The starting design is a nanobody directed at 2-iminobutanoate/2-iminopropanoate deaminase. All structures here are computed, and each outcome reflects a prediction about the interface, not a measured affinity.

Target sequence: MKLIYTDQAPAAVGPYSQAVQLSNGFLYISGQLGFDPKTMVLGTDIQTQASQVLANINAILIAANYNKNNVVKTTILLKDINDFSVVNEVYETFFGLHKPARSTFAVKDLPKAGLVEIEIIAFK

Starting nanobody: QVQLVESGGGLVQAGGSLRLSCGASGTLSNIDNVGWYRQASGKQRELVASIDSDGTAGYADSVKGRFTISRDNAKNTVYLQMNSLKPEDTAVYYCKAMEIPGNRLTMYWGQGTQVTVSS

Modelled complex:
């Protein structure tokens, strides 16, 4: 089991890792919020946060020598279900015609007043 | 700000071919995904082809085997070769590009080019 770290994504500020890679080829990426990894500032709107979430995920994939085509499952947590269409547009642009399994649902609150959080499972 | 410009649309007979081009302004250097979307009159916009920075291409089932997406990074251009065109392919075609410079994801749209396939 290998713990993944990159300074190109927000540092883990608690008892977790950015990602955990298993010897069988699975990679588990912690749910990412839309923080800028350098400034730790959260974007002001849903499109900016979703874009930064996916950029953070991409950085962690690269650090593990995976890419977005290795993603097999996504989980999208929304503060407000009405943001689904905006998040979905950014998501589609990121993945293109690669279509991981997906769950999407609204939650009561996200850490640090985030609007969107995305968790990833990858395999290769 | 980056501008995407589509070209190559037009009127073509069923069974014919067209090649669409999507060019970016000269400041865009790290394009990741590029997708071709189409929107027929009265229909929702759909993604029909995509290509990533590694050259991995994907296609919607409705166009597989007939459309080919490719990219020329030296010319900063993405192409959609459309063969065996059908009247059902009539639509405005848009390109959309994604860039992740310095771990920031930015998206850009083209303004579209009309493709009309006559029976």
């Amino acid at each position: 089991m290998k713990l993944i770290y990159t300074d190109q994504a927000p540092a883990a500020v608690g008892p977790y890792s950015q990602a955990v890679q298993l010897s069988n080829g699975f990679l588990y990426i912690s749910g990412q919020l839309g923080f800028d990894p350098k400034t730790m500032v959260l974007g002001t709107d849903i499109q900016t946060q979703a874009s930064q979430v996916l950029a953070n995920i991409n950085a962690i994939l690269i650090a593990a020598n995976y890419n977005k085509n290795n993603v097999v499952k996504t989980t999208i947590l929304l503060k407000d279900i009405n943001d689904f269409s905006v998040v979905n547009e950014v998501y589609e642009t990121f993945f293109g015609l690669h279509k991981p399994a997906r769950s999407t649902f609204a939650v009561k609150d996200l850490p640090k007043a985030g609007l969107v959080e995305i968790e990833i499972i990858a395999f290769k | 700000q980056v501008q995407l410009v589509e070209s190559g649309g037009g009127l073509v007979q069923a069974g014919g071919s067209l090649r669409l081009s999507c060019g970016a302004s000269g400041t865009l250097s790290n394009i990741d995904n590029v997708g071709w979307y189409r929107q027929a009159s009265g229909k929702q916009r759909e993604l029909v082809a995509s290509i990533d920075s590694d050259g991995t291409a994907g296609y919607a089932d409705s166009v597989k085997g007939r459309f080919t997406i490719s990219r020329d990074n030296a010319k900063n251009t993405v192409y959609l070769q459309m063969n065996s065109l059908k009247p059902e392919d009539t639509a405005v075609y848009y390109c959309k590009a994604m860039e992740i410079p310095g771990n920031r994801l930015t998206m850009y749209w083209g303004q579209g080019t009309q493709v009309t396939v006559s029976s």

Numbering is sequential along each chain, and residues belong to the nanobody unless marked as the target's. CDR3 lies across a largely helical surface: K96 forms a salt bridge with target E89, M98, I100, L105 and M107 supply nonpolar contacts, and R104 pairs with target D36. In CDR1, D32 pairs with target K68 and N33 hydrogen-bonds to the backbone of target T93 and F94. CDR2 and framework residues Y37 and L47 cover target N69, E92, G96 and L97. Each mutant is built on the incumbent, the best design so far, and compared with it.

## Mutant 1

R104K is expected to help and becomes the incumbent. This CDR3 lysine keeps the salt bridge to target loop residue D36 and adds a hydrogen bond to target Q52. The shorter cation apparently fits where it can serve both partners.

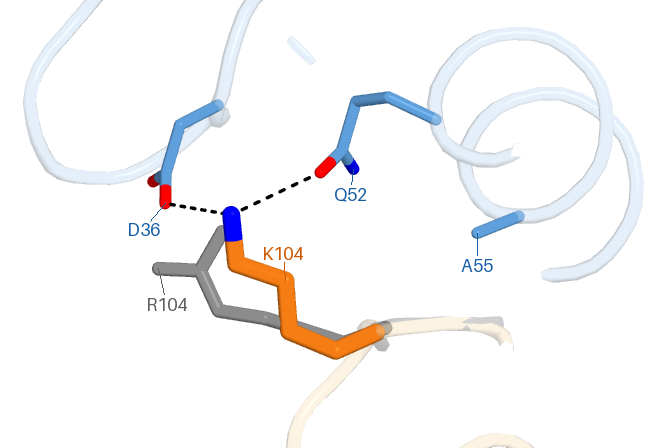
R104K near target D36, Q52 and A55, with the old side chain gray, the new one orange and target residues blue. In every panel, a dashed line is a polar contact in that particular model; the text follows the consensus of the predictions, so the two can differ.

## Mutant 2

D32L ranks lower and is dropped. Leucine rests against target K68 and F94 but cannot make the aspartate's salt bridge, and S50 loses target G96. Here, nonpolar contact seems not to repay the lost charge pair.

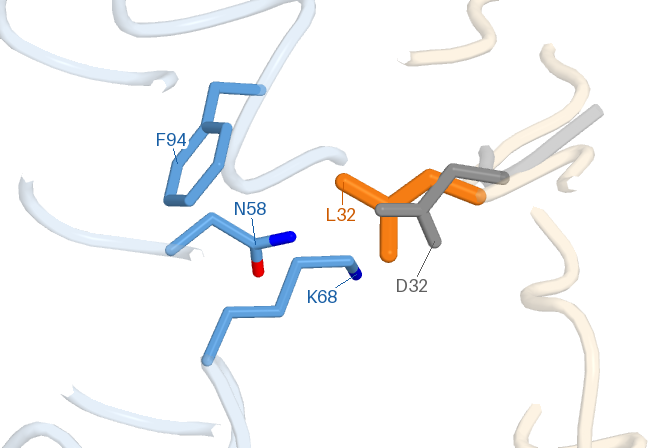
D32L with target N58, K68 and F94.

## Mutant 3

N30T+D54E+N103Q ranks higher, and all three replacements are carried forward. In CDR2, the longer E54 hydrogen-bonds to target N67, which aspartate only grazed. In CDR3, Q103 keeps the backbone hydrogen bond to target Q52 and leans on target Q8, giving up hydrogen bonds to target Q8 and N56 and contact with target A55. Position 30 stays out of steady contact. The gain cannot be assigned to one replacement.

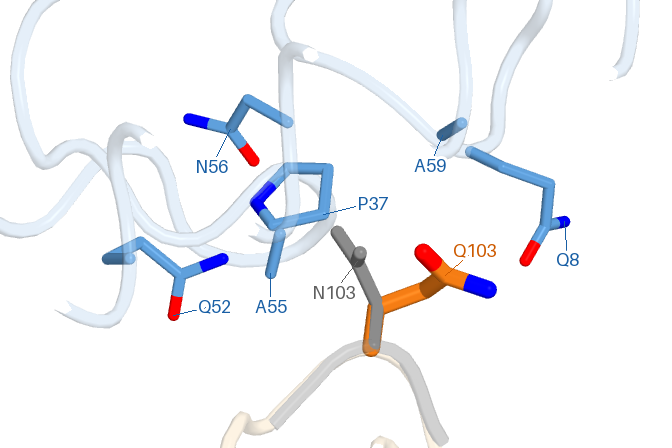
N103Q with target Q8, P37, Q52, A55, N56 and A59.

## Mutant 4

I100L is expected to hurt greatly and is discarded. Isoleucine sits against target A55 and N58, whereas leucine trades the latter for target F94. Nearby, Q103 loses target Q8, and K104 loses target D36 and Q52. The altered branching may unsettle this stretch of CDR3.

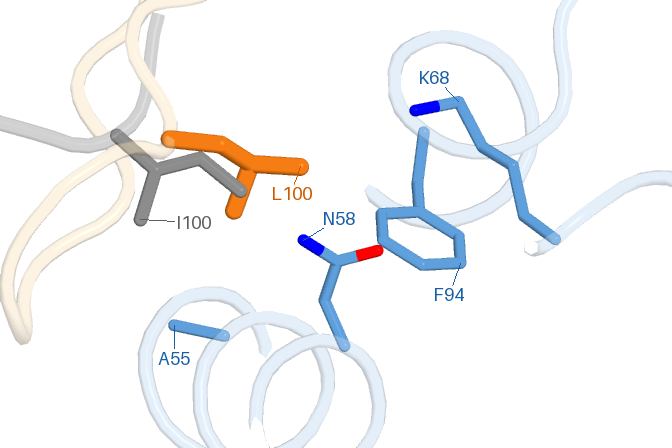
I100L with target A55, N58, K68 and F94.

## Mutant 5

G58E+Y59P+I100L+K104H ranks far lower, leaving the incumbent in place. H104 hydrogen-bonds to target D36 and Q52 but, being mostly neutral, makes no salt bridge. E58 gains contact with target L97, which position 59 still only brushes. L100 keeps the isoleucine's partners this time, though Q103 again loses target Q8.

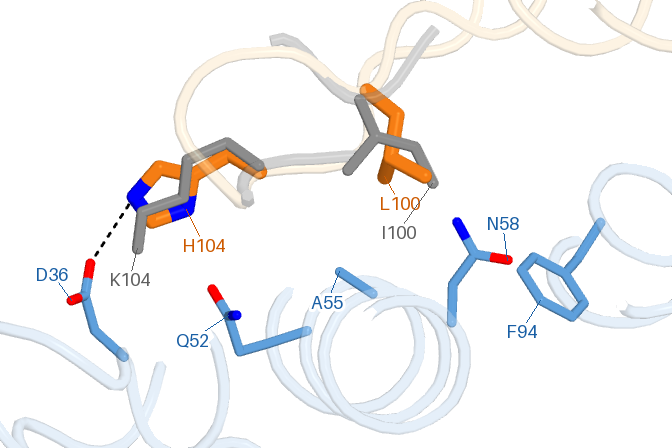
I100L+K104H with target D36, Q52, A55, N58 and F94.

## Mutant 6

S29D+D32L+T106S is expected to hurt and is not kept. L32 meets target F94, and D52 takes over the salt bridge to target K68, while Y37 no longer rests against target E92. Positions 29 and 106 have no steady partner. Restoring the charge pair from CDR2 appears insufficient here.

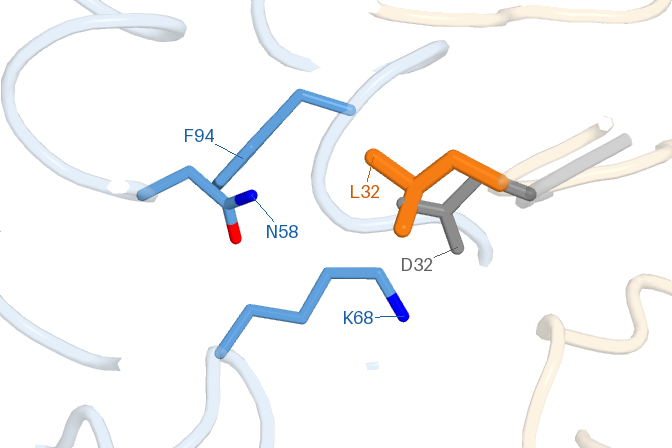
D32L with target N58, K68 and F94.

## Mutant 7

D32L+N33I+G102N+Q103N ranks about level with the incumbent, which stays. L32 and I33 both lie against target K68, which now pairs with D52, and L32 also reaches target F94. L105 gains target V90. Against this, the N33 hydrogen bonds disappear, Y37 loses target E92, and position 103 loses target Q8. N102 makes no steady contact. Gains and losses may cancel.

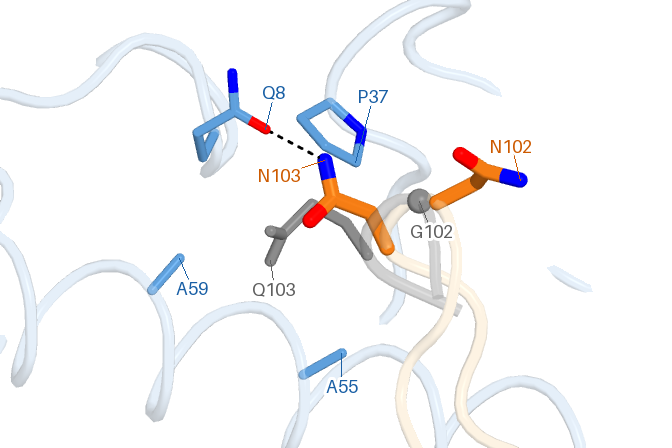
Q103N+G102N with target Q8, P37, A55 and A59.

## Mutant 8

N33I+A57T+I100L ranks far lower and is set aside. I33 touches target T93 and F94, but its hydrocarbon side chain cannot hydrogen-bond to their backbone. L100 loses target N58, and T57 has no steady partner. The salt bridges from D32 to target K68 and from K104 to target D36 both break, suggesting disruption in CDR1 and CDR3 alike.

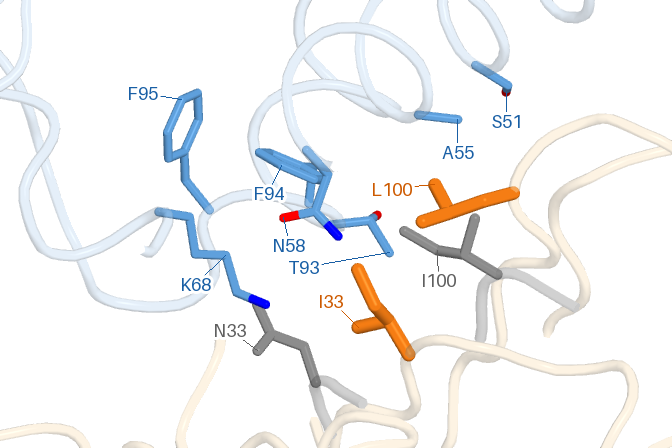
N33I+I100L with target S51, A55, N58, K68, T93, F94 and F95.

## Mutant 9

S50T+E54D+T56V is expected to hurt badly, so the incumbent stands. T50 contacts target L97 but lacks the serine's hydrogen bond to that backbone and its contact with target G96. The shorter D54 no longer reaches target N67, V56 remains marginal, and D52 loses its hydrogen bond to target N69. This erosion of CDR2's polar contacts plausibly explains the drop.

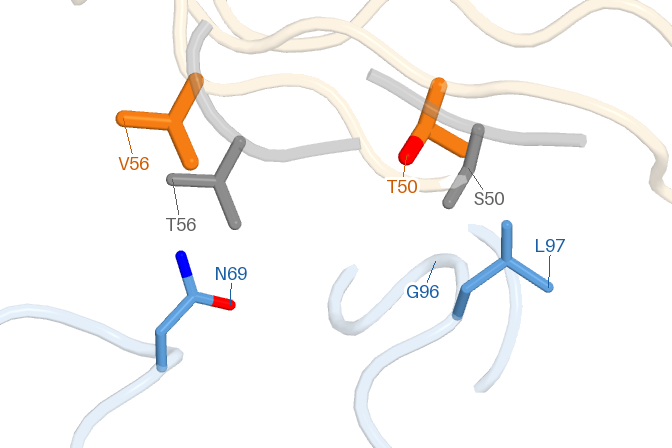
S50T+T56V with target N69, G96 and L97.

## Mutant 10

D52N+T56K+K96F+M98L ranks far lower and is rejected. F96 still touches target T93 but can neither hydrogen-bond to it nor pair with target E89, which turns to framework R45. N52 loses the hydrogen bond to target N69, L98 retains target F94 but not T93, and K56 only skims target L97. With S50 also losing its hold, the cost is probably shared.

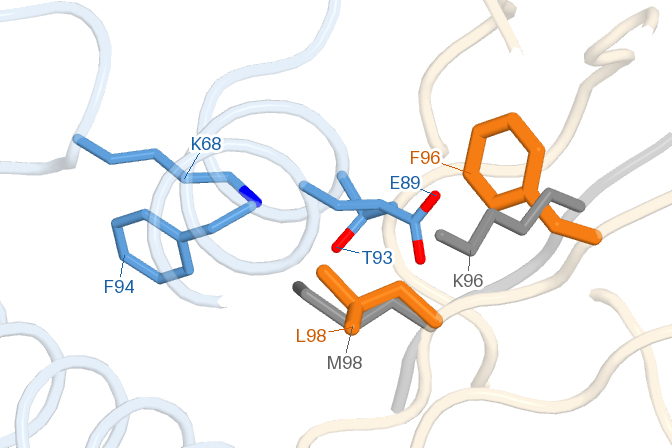
M98L+K96F with target K68, E89, T93 and F94.

## Mutant 11

S50Q+T56V+I100L is expected to hurt greatly and goes no further. The complex cannot be modelled reliably, so its contacts offer no explanation. Glutamine may be too large for the serine's place beside target G96 and L97, but I100L is already costly alone.

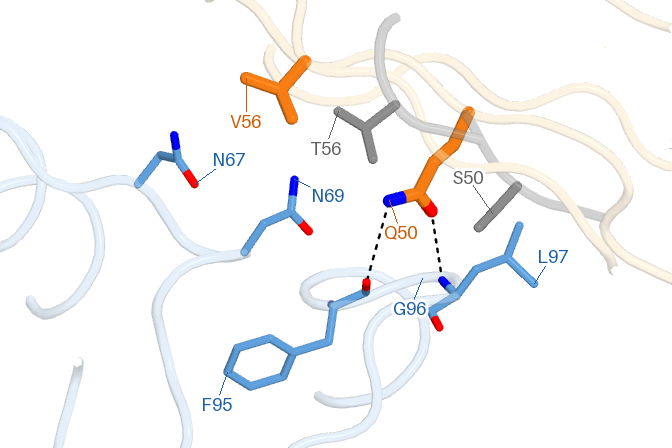
S50Q+T56V with target N67, N69, F95, G96 and L97.

## Mutant 12

N33I alone ranks far lower and is not adopted. The hydrogen bonds to the backbone of target T93 and F94 give way to glancing contact. I100 also loses target A55 and N58, and K104 loses target Q52, although Q103 gains target P37. With D32 still present, isoleucine seems to offer little in return for the polar anchor.

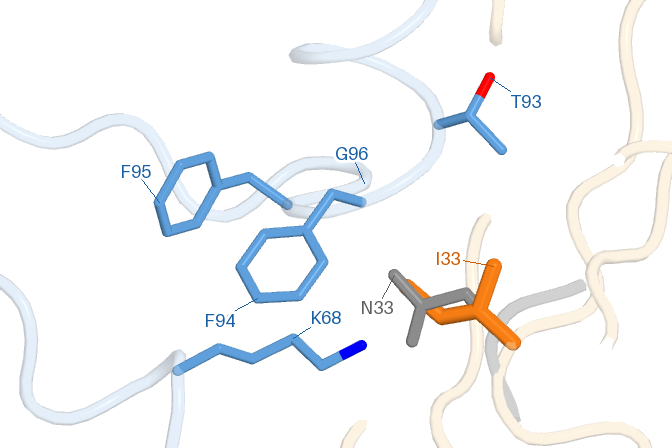
N33I with target K68, T93, F94, F95 and G96.

## Mutant 13

N33Q+D52E+G58D+Y59L is expected to hurt, and the incumbent remains. Q33 hydrogen-bonds to target K68 and the backbone of target T93, and E52 keeps the bond to target N69. D58 meets target L97, while L59 stays peripheral. However, D32 loses its salt bridge and Y37 loses target E92, so the longer polar side chains may displace their neighbours.

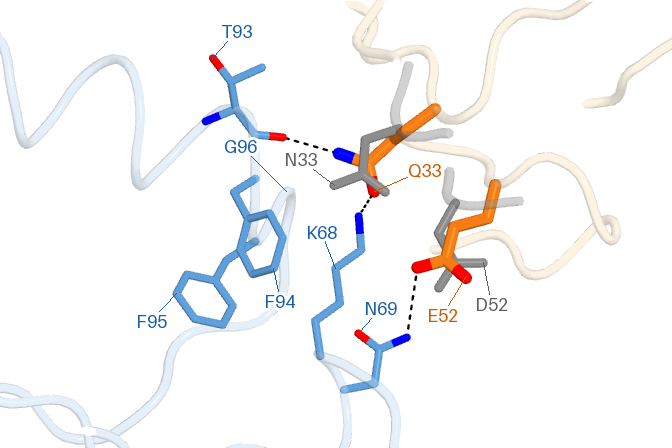
N33Q+D52E with target K68, N69, T93, F94, F95 and G96.

## Mutant 14

D32L+N33I+A57T+T106S ranks higher and becomes the new incumbent. As in mutant 7, L32 and I33 lie against target K68, L32 also meets target F94, and D52 supplies the salt bridge. T56 gains a hydrogen bond to target N69, while Y37 loses target E92 and S50 loses target G96.

D32L and N33I each rank lower alone, so they may work as a pair, covering the lysine's hydrocarbon stem while D52 takes its charge. T57 and S106 make no steady contact, but an indirect contribution cannot be excluded.

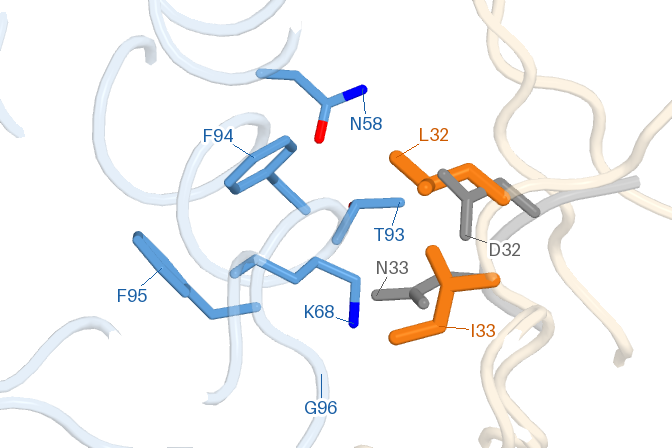
N33I+D32L with target N58, K68, T93, F94, F95 and G96.

## Mutant 15

D52F+G58Y+K96D is expected to hurt severely and is discarded. The nanobody adopts a different pose, with F52 against target Q8, A59 and I62, Y58 by target T6, I62 and A63, and D96 paired with target K68. The original salt bridges to target K68 and E89 are gone, suggesting that they help set the orientation.

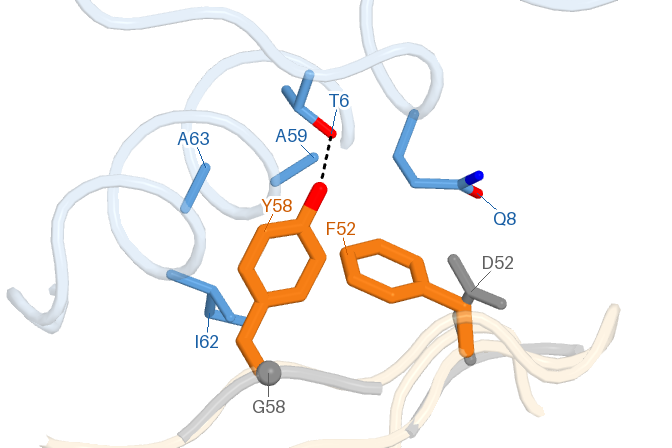
D52F+G58Y with target T6, Q8, A59, I62 and A63, the old binder laid onto the new pose.

## Mutant 16

I33L+T56S+L105S ranks far lower, and the incumbent is retained. The pose shifts: L33 meets target T93 instead of K68, and S56 loses the hydrogen bond to target N69. The small, polar S105 gives up the leucine's contacts with target S51 and V90. L32 also leaves target K68, so losses at both ends of the interface may contribute.

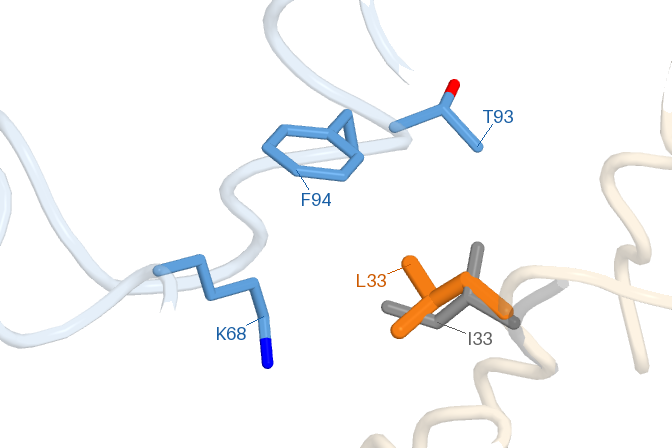
I33L with target K68, T93 and F94, the old binder laid onto the new pose.

## Mutant 17

S29D+P101L+G102D is expected to help and is carried forward. None of these positions contacts the target steadily, before or after. L105 gains target L54 and A55, while I100 loosens from target A55 and N58, and I33 from target K68. Replacing proline and glycine could reshape CDR3, but the contacts do not clearly explain the gain.

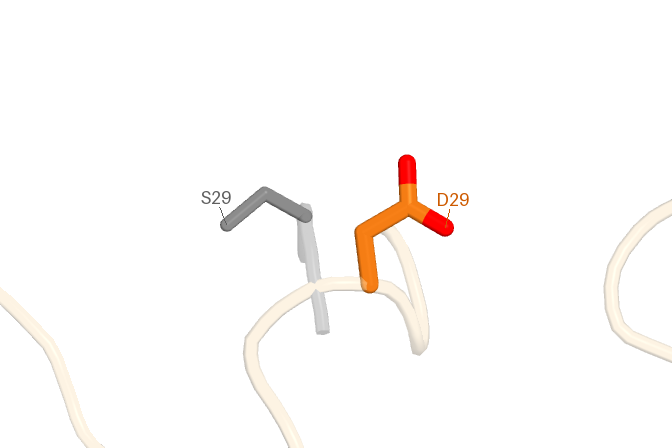
S29D, with no target residue close enough to be drawn.

## Mutant 18

I33F+T56L+I100Y ranks far lower and is not kept. The aromatics add contact, F33 with target T93 and G96, and Y100 with target A55 and I62. Yet L56 cannot hydrogen-bond to target N69, L32 loses target K68, and L47 loses target E92 and G96. The added bulk may push established contacts apart.

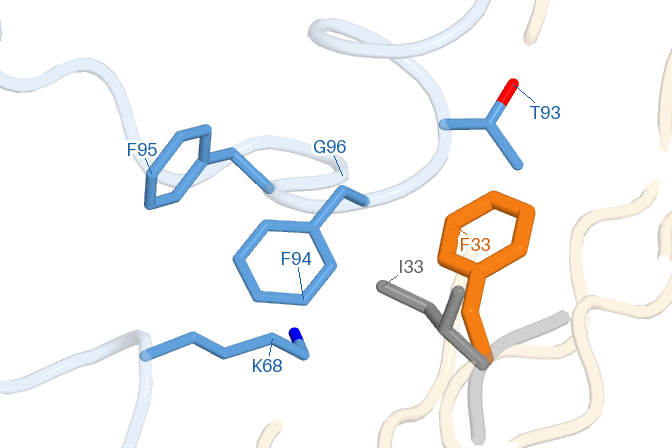
I33F with target K68, T93, F94, F95 and G96.

## Final design and target preferences

Mutant 17 is the best design overall, ranking far above the start with a confidently predicted interface. It carries S29D+N30T+D32L+N33I+D54E+A57T+P101L+G102D+N103Q+R104K+T106S.

Final nanobody: QVQLVESGGGLVQAGGSLRLSCGASGTLDTILIVGWYRQASGKQRELVASIDSEGTTGYADSVKGRFTISRDNAKNTVYLQMNSLKPEDTAVYYCKAMEILDQKLSMYWGQGTQVTVSS

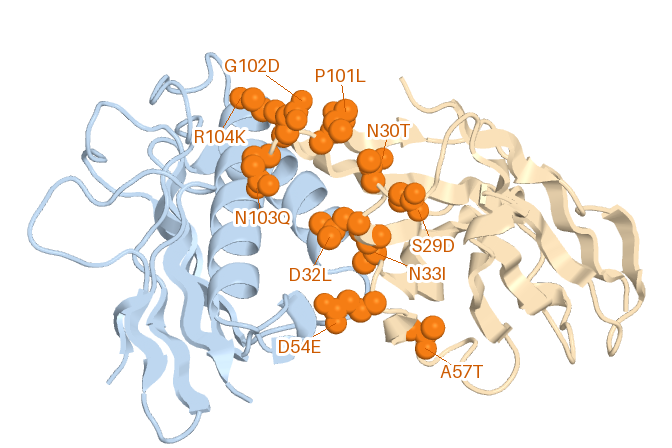
The final complex, with the target pale blue, the binder pale orange and side chains that differ from the start as orange spheres.

The predictions favor complementary charges at K96 for target E89, K104 for target D36 and D52 for target K68. Nonpolar side chains cover the helical surface between them: L32 and M98 at target F94, M107 at target V90 and T93, and L105 at target S51, L54 and A55. Small hydroxyl side chains suit the CDR2 edge, with S50 bonding to the backbone of target L97 and T56 to target N69. Framework Y37 and L47 meet target E92, and Q103 meets target Q8 and Q52. Many of these preferences rest on contacts and combined replacements, not on isolated tests.

The predictions disfavor leucine at 100 in every combination tried, and D32L or N33I without the other. Mutants that enlarge S50, replace K96 or L105, or put aromatics at 33, 52 or 100 also rank far lower. Extra nonpolar contact is generally not expected to help when it costs the surrounding salt bridges and hydrogen bonds.